The target is an AlpA family phage regulatory protein from Comamonadaceae, possibly just one domain of it: METEIKPVWIRGAQLRKRWGGMAASTFYDRLKKGAIPKPEYPFGPHTPHWSMAAVVAHEEAARVSV

The starting nanobody, numbered sequentially along the chain: EVQLVESGGGLVQAGDSLRLSCTASGRTVDDYPMAWFRQAPGKEREFVSVISRSIDKTDYADSVRGRFSISADSAKNTVYLQMNSLKPEDTAVYYCAVENEDSDGPFSSPEEYDHWGQGTQVTVSS

In silico complex, binder last:
Amino acid sequence: METEIKPVWIRGAQLRKRWGGMAASTFYDRLKKGAIPKPEYPFGPHTPHWSMAAVVAHEEAARVSV
Amino acid sequence: EVQLVESGGGLVQAGDSLRLSCTASGRTVDDYPMAWFRQAPGKEREFVSVISRSIDKTDYADSVRGRFSISADSAKNTVYLQMNSLKPEDTAVYYCAVENEDSDGPFSSPEEYDHWGQGTQVTVSS
Repeated sequence: METEIKPVWIRGAQLRKRWGGMAASTFYDRLKKGAIPKPEYPFGPHTPHWSMAAVVAHEEAARVSV
Repeated sequence: EVQLVESGGGLVQAGDSLRLSCTASGRTVDDYPMAWFRQAPGKEREFVSVISRSIDKTDYADSVRGRFSISADSAKNTVYLQMNSLKPEDTAVYYCAVENEDSDGPFSSPEEYDHWGQGTQVTVSS
């Protein structure tokens, strides 16, 4: 099997892994301060998902602002 | 370690109000999603309400929407559940819980929470 799935949505724990294993406390603190894109609820009001488009845009903005 | 202590339960009549409190230690109520669940005799734990200040999320089970209100006091590291217009079917042990760090499931699912209080009994007589 060589199928690569490129998700439109990413979950919080997976996003933390994408960002180098970011600690949950750091992730939540940055969310609270508006330093990380807010989640959306495409599959029900109790399961937060992050748009990969928003994640990639955030990553690009952070990279170029240094 | 993480500890959660509920208080505020009691025996009341239908139509009355109660406010439950859940004081946390070892985790900040502002950072982690926190929820109230309840369990009536012979039933499974049922989602009641969730609050997460970090993602600006507050929600309720349909059975309590419009009657219950969840809030938090950061200075006291405490989450509250204001329960108005209580009904006999609200009778249960109410538990507060804080979400585990690796949770990717729904806020309404009990298995997404790794720390629980001991519960507080709410009894609503007709």

All structures and binding effects here are computed estimates that would need confirming at the bench.

The first mutant incorporated R53->W/K57->S/T58->Y/E111->G, which was predicted to reduce affinity relative to the starting design. In the binder's CDR2, K57 had rested against target Y41 and hydrogen bonded to the backbone of P45, a reach that serine lacks. Binder R53 had only grazed target K32, while T58 and E111 had no steady contacts. The mutant could not be placed reliably on the target, so shortening K57 was only one suspect among the replacements.

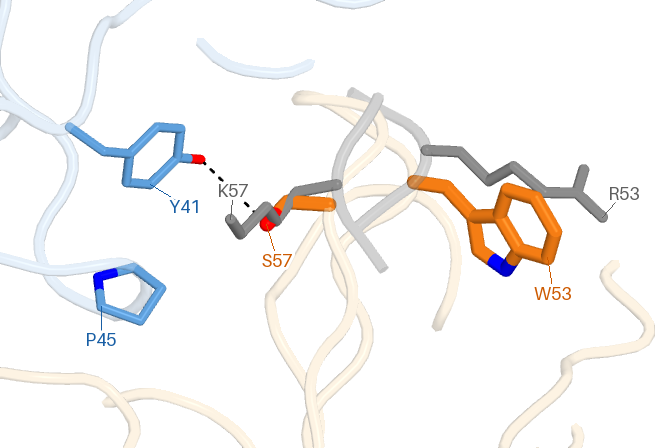
K57->S and R53->W near target Y41 and P45, with old side chains in gray, new ones in orange and target residues in blue. Dashes in these pictures mark polar contacts in a single prediction; the text goes by what most predictions agree on, which may be fewer bonds.

The calculations placed P33->T/D59->E/D102->S below the starting design, still the current lead. Each replacement disturbed a working contact: binder P33 in CDR1 sat against target Y28, D59 in CDR2 hydrogen bonded to target H46, and D102 in CDR3 formed a salt bridge with target R16. Serine cannot keep that charge pairing, but with no dependable binding mode the blame could not be divided.

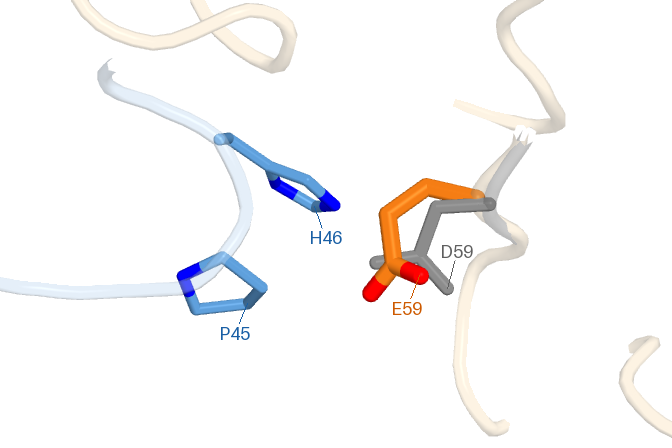
D59->E beside target P45 and H46, overlaid on the earlier design's pose.

D59->N was modeled on its own, and it appeared to impair binding. Asparagine is about the size of aspartate but is neutral and swaps an acceptor oxygen for a donor group. No convincing complex emerged, which suggested that target H46 prefers a carboxylate partner here.

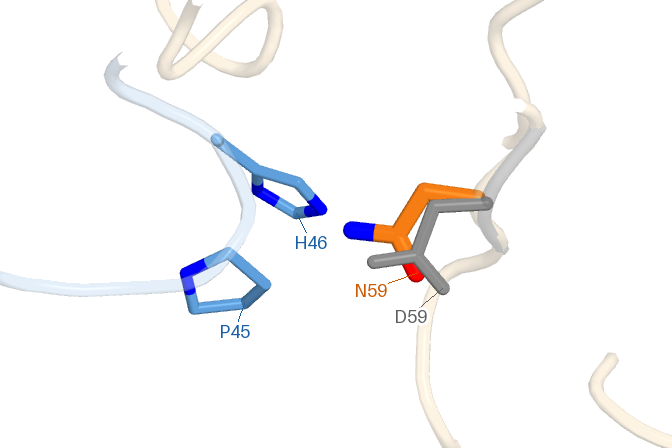
D59->N beside target P45 and H46, overlaid on the earlier design's pose.

Think of S54->A/K57->S/E111->G/E112->Q as a predicted downgrade. Binder S54 in CDR2 had touched target Y28 and K32, with a backbone hydrogen bond to the latter, and neither of the CDR3 glutamates had a steady partner. This mutant also had no well-defined position on the target. It shared K57->S and E111->G with the first one, and of those only K57->S removed a side chain working at the interface.

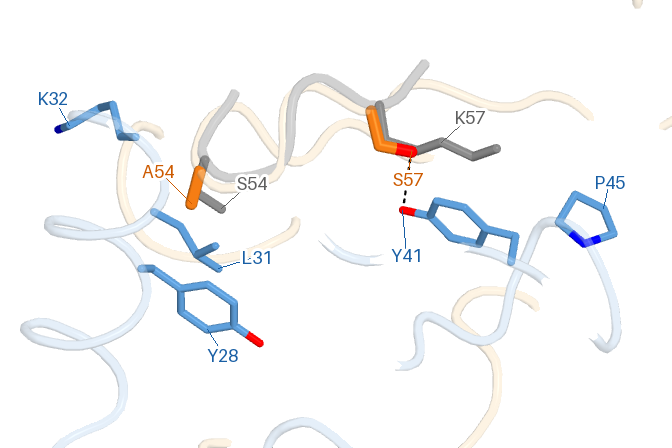
S54->A and K57->S with target Y28, L31, K32, Y41 and P45.

For the mutant S54->D/K57->F/E101->D/G105->S, computed affinity was lower than the current lead's. Phenylalanine could not donate the hydrogen bond that binder K57 had made to target P45, and aspartate added charge beside target Y28. In CDR3, E101 had touched target A24 and bonded to R16 through its own backbone, while G105 only brushed the target. The new arrangement was too uncertain to single out a cause.

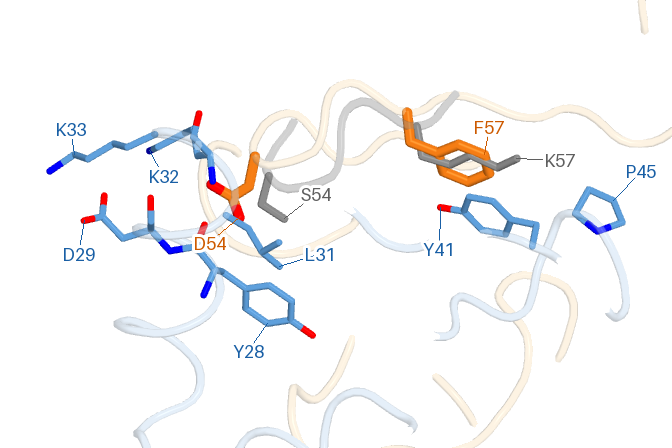
S54->D and K57->F overlaid on the earlier design's pose, near target Y28, K32, Y41 and P45.

Incorporating D104->G was expected to weaken binding. This CDR3 aspartate had lain against target R11 and A13, hydrogen bonding to the backbone of A13 and, through its own backbone, to R11. Glycine removes the side chain and loosens the loop, and either could explain why the mutant found no settled fit.

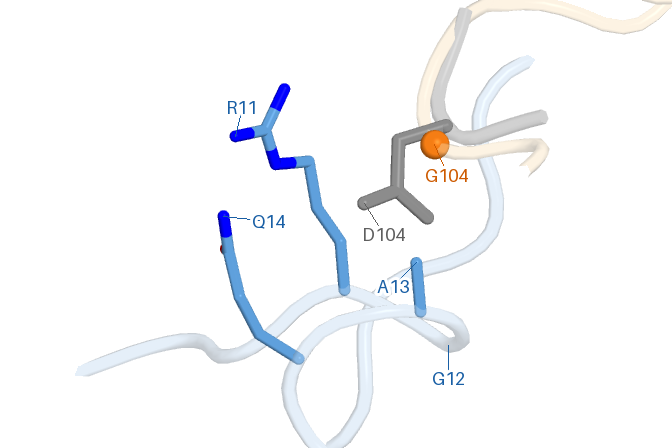
D104->G with target R11, G12, A13 and Q14.

F107->H also came out below the current lead in the predictions. Binder F107 in CDR3 had nestled against target H46 and P48, with a backbone-to-backbone hydrogen bond to H46. Histidine is smaller and more polar, and probably covered that patch less well, although there was no trustworthy complex to check.

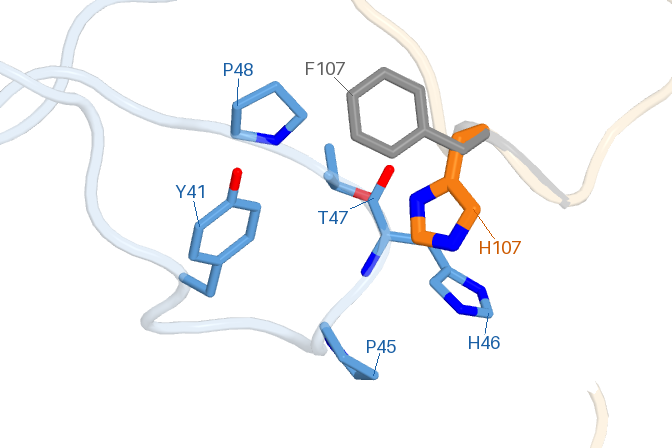
F107->H overlaid on the earlier design's pose, with target Y41 and P45 through P48.

Next came E101->P, which appeared to enhance modeled binding greatly and became the current lead. The proline kept the backbone hydrogen bond to target R16 and the contact with A24, and it also reached Y28. The glutamate's charge had made no salt bridge, so little was given up. A proline ring suits an aromatic neighbor, and it may also have stiffened CDR3 in a useful shape.

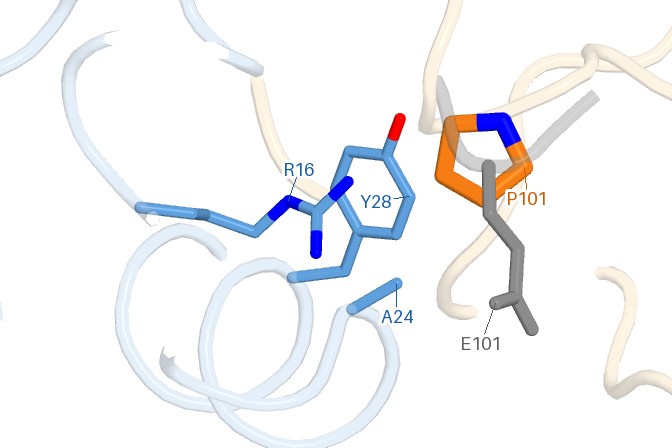
E101->P with target R16, A24 and Y28.

Think of I55->L, added on top of that, as a predicted upgrade. In CDR2, the isoleucine had touched target L31 and P39, whereas leucine kept P39 and traded L31 for W50. Leucine branches farther from the backbone, which may have fitted this hydrophobic patch better. Although binder D30 lost its contact with target K32, the replacement was carried forward.

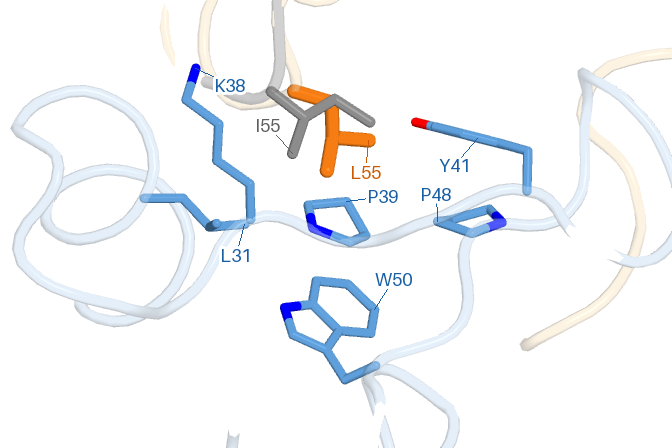
I55->L with target L31, K38, P39, Y41, P48 and W50.

With P33->V, computed affinity was far lower than the current lead's. Binder P33 had sat against target Y28, and the valine mutant had no credible bound position. Valine is similarly small and nonpolar, so proline's ring shape or its restraint on the CDR1 backbone seemed to be what mattered.

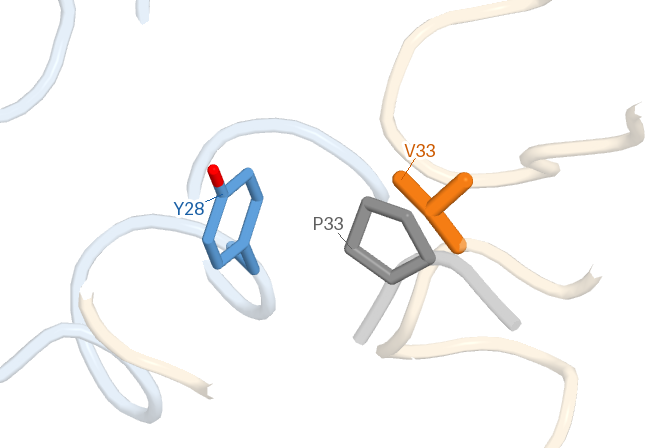
P33->V beside target Y28.

Incorporating S54->D alone was predicted to reduce affinity sharply. Binder S54 lay against target Y28 and K32, so an acid might have been expected to pair with the lysine. Instead, the mutant could not be positioned with any certainty. Perhaps the site was too tight for a carboxylate, which needs room for water or well-placed partners.

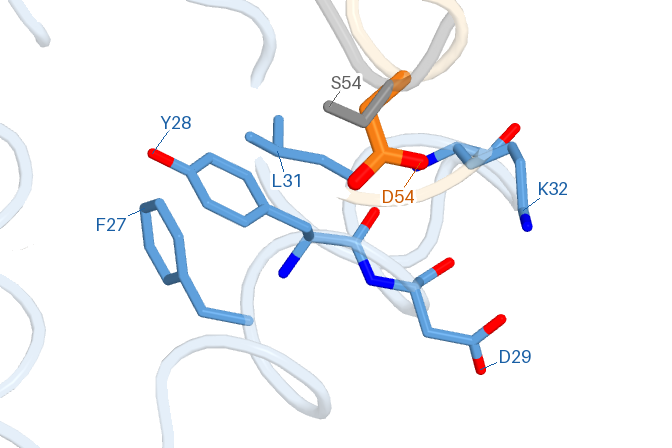
S54->D overlaid on the earlier design's pose, with target F27, Y28, D29, L31 and K32.

The calculations put S54->W far below the current lead as well. Again no reliable complex replaced the serine's contacts with target Y28 and K32. Since an acid and a large aromatic both fared badly, limited space was the simplest shared explanation.

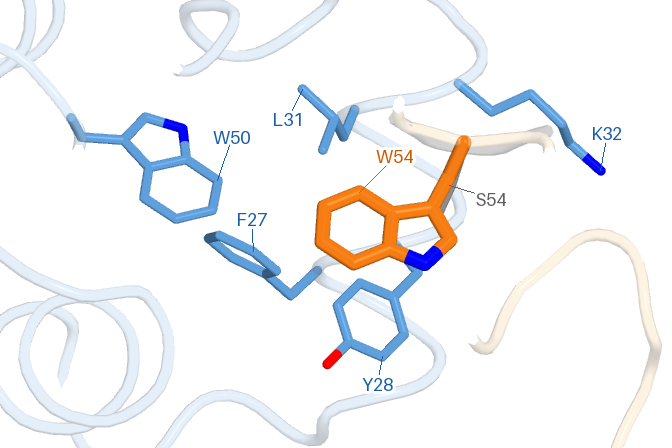
S54->W with target F27, Y28, L31, K32 and W50.

Modeling D31->G/L55->I/K57->Q/S108->N suggested a severe loss of binding. In CDR1, glycine gave up the salt bridge from binder D31 to target K32 and kept only a glancing contact with Y28, though binder D30 picked up a salt bridge to K32. Isoleucine went back to target L31 at the expense of W50, undoing an earlier gain. Binder Q57 hydrogen bonded to target Y41 and P45, and N108 in CDR3 kept the serine's hydrogen bond to H46.

Elsewhere, the binder's framework residue F47 and CDR3 residue P106 both came away from target H46, and P106 also left T47. The thinner packing may have outweighed the polar contacts, but no single replacement could be held responsible.

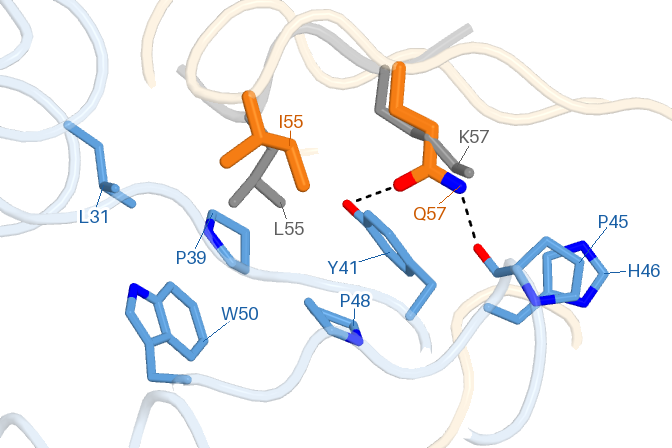
L55->I and K57->Q with target L31, P39, Y41, P45, H46, P48 and W50.

D31->L/S52->A/S54->A/F107->W amounted to a predicted upgrade and became the current lead. Binder D31 had paired with target K32 but also sat close to the like charge of D29. Leucine removed that repulsion and lay across target S25, Y28 and D29, while binder D30 took over the salt bridge. Binder W107 kept the phenylalanine's contacts and extended to target Y41, consistent with that patch favoring a large aromatic.

Binder A54 touched target Y28 but no longer K32, and position 52 had no steady contact before or after. Binder Y32 and L55 gained packing on target S25 and Y28 respectively, while K57 lost its hydrogen bond to P45. The credit belonged to the set, since none of these replacements was tested alone.

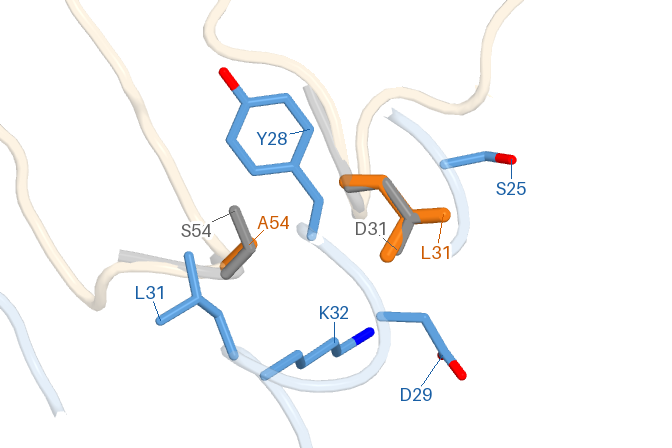
D31->L and S54->A with target S25, Y28, D29, L31 and K32.

For K57->R, computed affinity was similar to the current lead's, so the lead stayed as it was. Arginine kept the contact with target Y41 and restored the hydrogen bond to the backbone of P45. Both long, basic side chains seemed acceptable, and the extra bond brought no evident benefit.

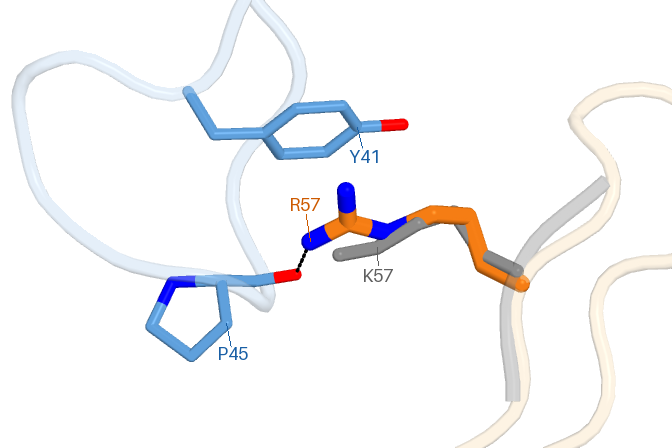
K57->R with target Y41 and P45.

Incorporating K57->R/D104->L/G105->H was predicted to boost affinity, and this mutant took over as the current lead. Binder R57 behaved as before, and its neutral result alone pointed toward the CDR3 pair, or the combination. Binder L104 kept the packing and backbone hydrogen bond with target R11 but lost the aspartate's contacts with G12 and A13, while H105 only skimmed R11.

Those contacts did not explain the gain. Together with the earlier glycine result, they hinted that position 104 needed a side chain against target R11, though not necessarily an acid.

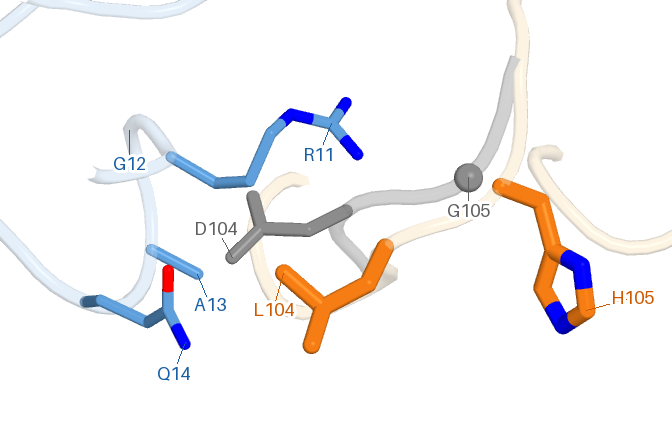
D104->L and G105->H with target R11, G12, A13 and Q14.

D59->K ranked below the current lead in predicted binding. Lysine touched target P45 and H46 but lost the aspartate's hydrogen bond to H46, and binder S108 lost its own bond to that histidine. Binder L55 also shifted from target Y28 to L31, and H105 gained a backbone hydrogen bond to R11. As with asparagine, removing the carboxylate seemed to cost this part of the interface.

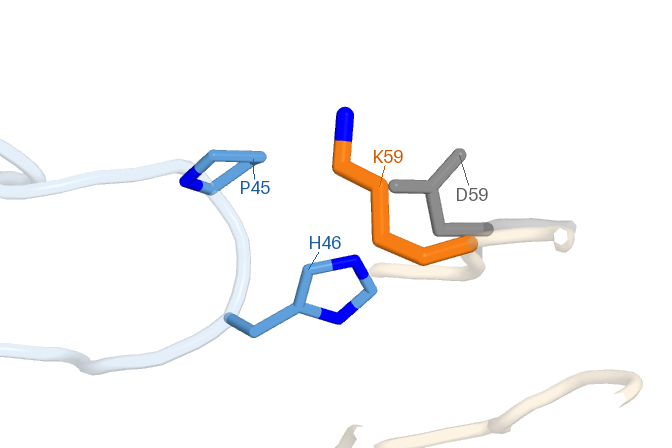
D59->K with target P45 and H46.

The best design overall carried D31->L/S52->A/S54->A/I55->L/K57->R/E101->P/D104->L/G105->H/F107->W, and was predicted to bind far better than the start, with a confidently modeled interface: EVQLVESGGGLVQAGDSLRLSCTASGRTVDLYPMAWFRQAPGKEREFVSVIARALDRTDYADSVRGRFSISADSAKNTVYLQMNSLKPEDTAVYYCAVENPDSLHPWSSPEEYDHWGQGTQVTVSS

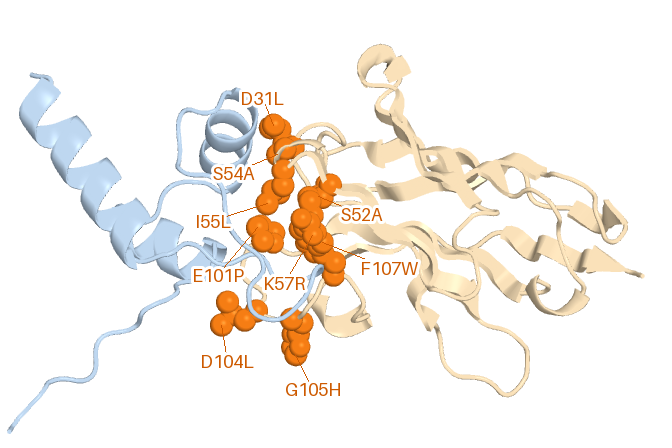
The whole final complex, with the target in pale blue, the binder in pale orange and side chains that differ from the start as orange spheres.

The predictions favored a binder that surrounded target Y28 with close, mostly nonpolar contacts from L31, Y32, P33, A54 and L55, plus a hydrogen bond from E99. Proline was preferred at binder positions 33 and 101, a small side chain at 54, and leucine over isoleucine at 55, near target P39.

The other anchor was the target loop around H46. It favored aspartate at binder position 59, alongside a hydrogen bond from S108 and packing from F47 and P106. A large aromatic suited 107, and either lysine or arginine suited 57, against target Y41. Binder D30 and D102 supplied salt bridges to target K32 and R16, and L104 rested on R11.

The predictions argued against bulk or an acid at binder position 54, valine at 33, a neutral amide or positive charge at 59, glycine at 104 and histidine at 107.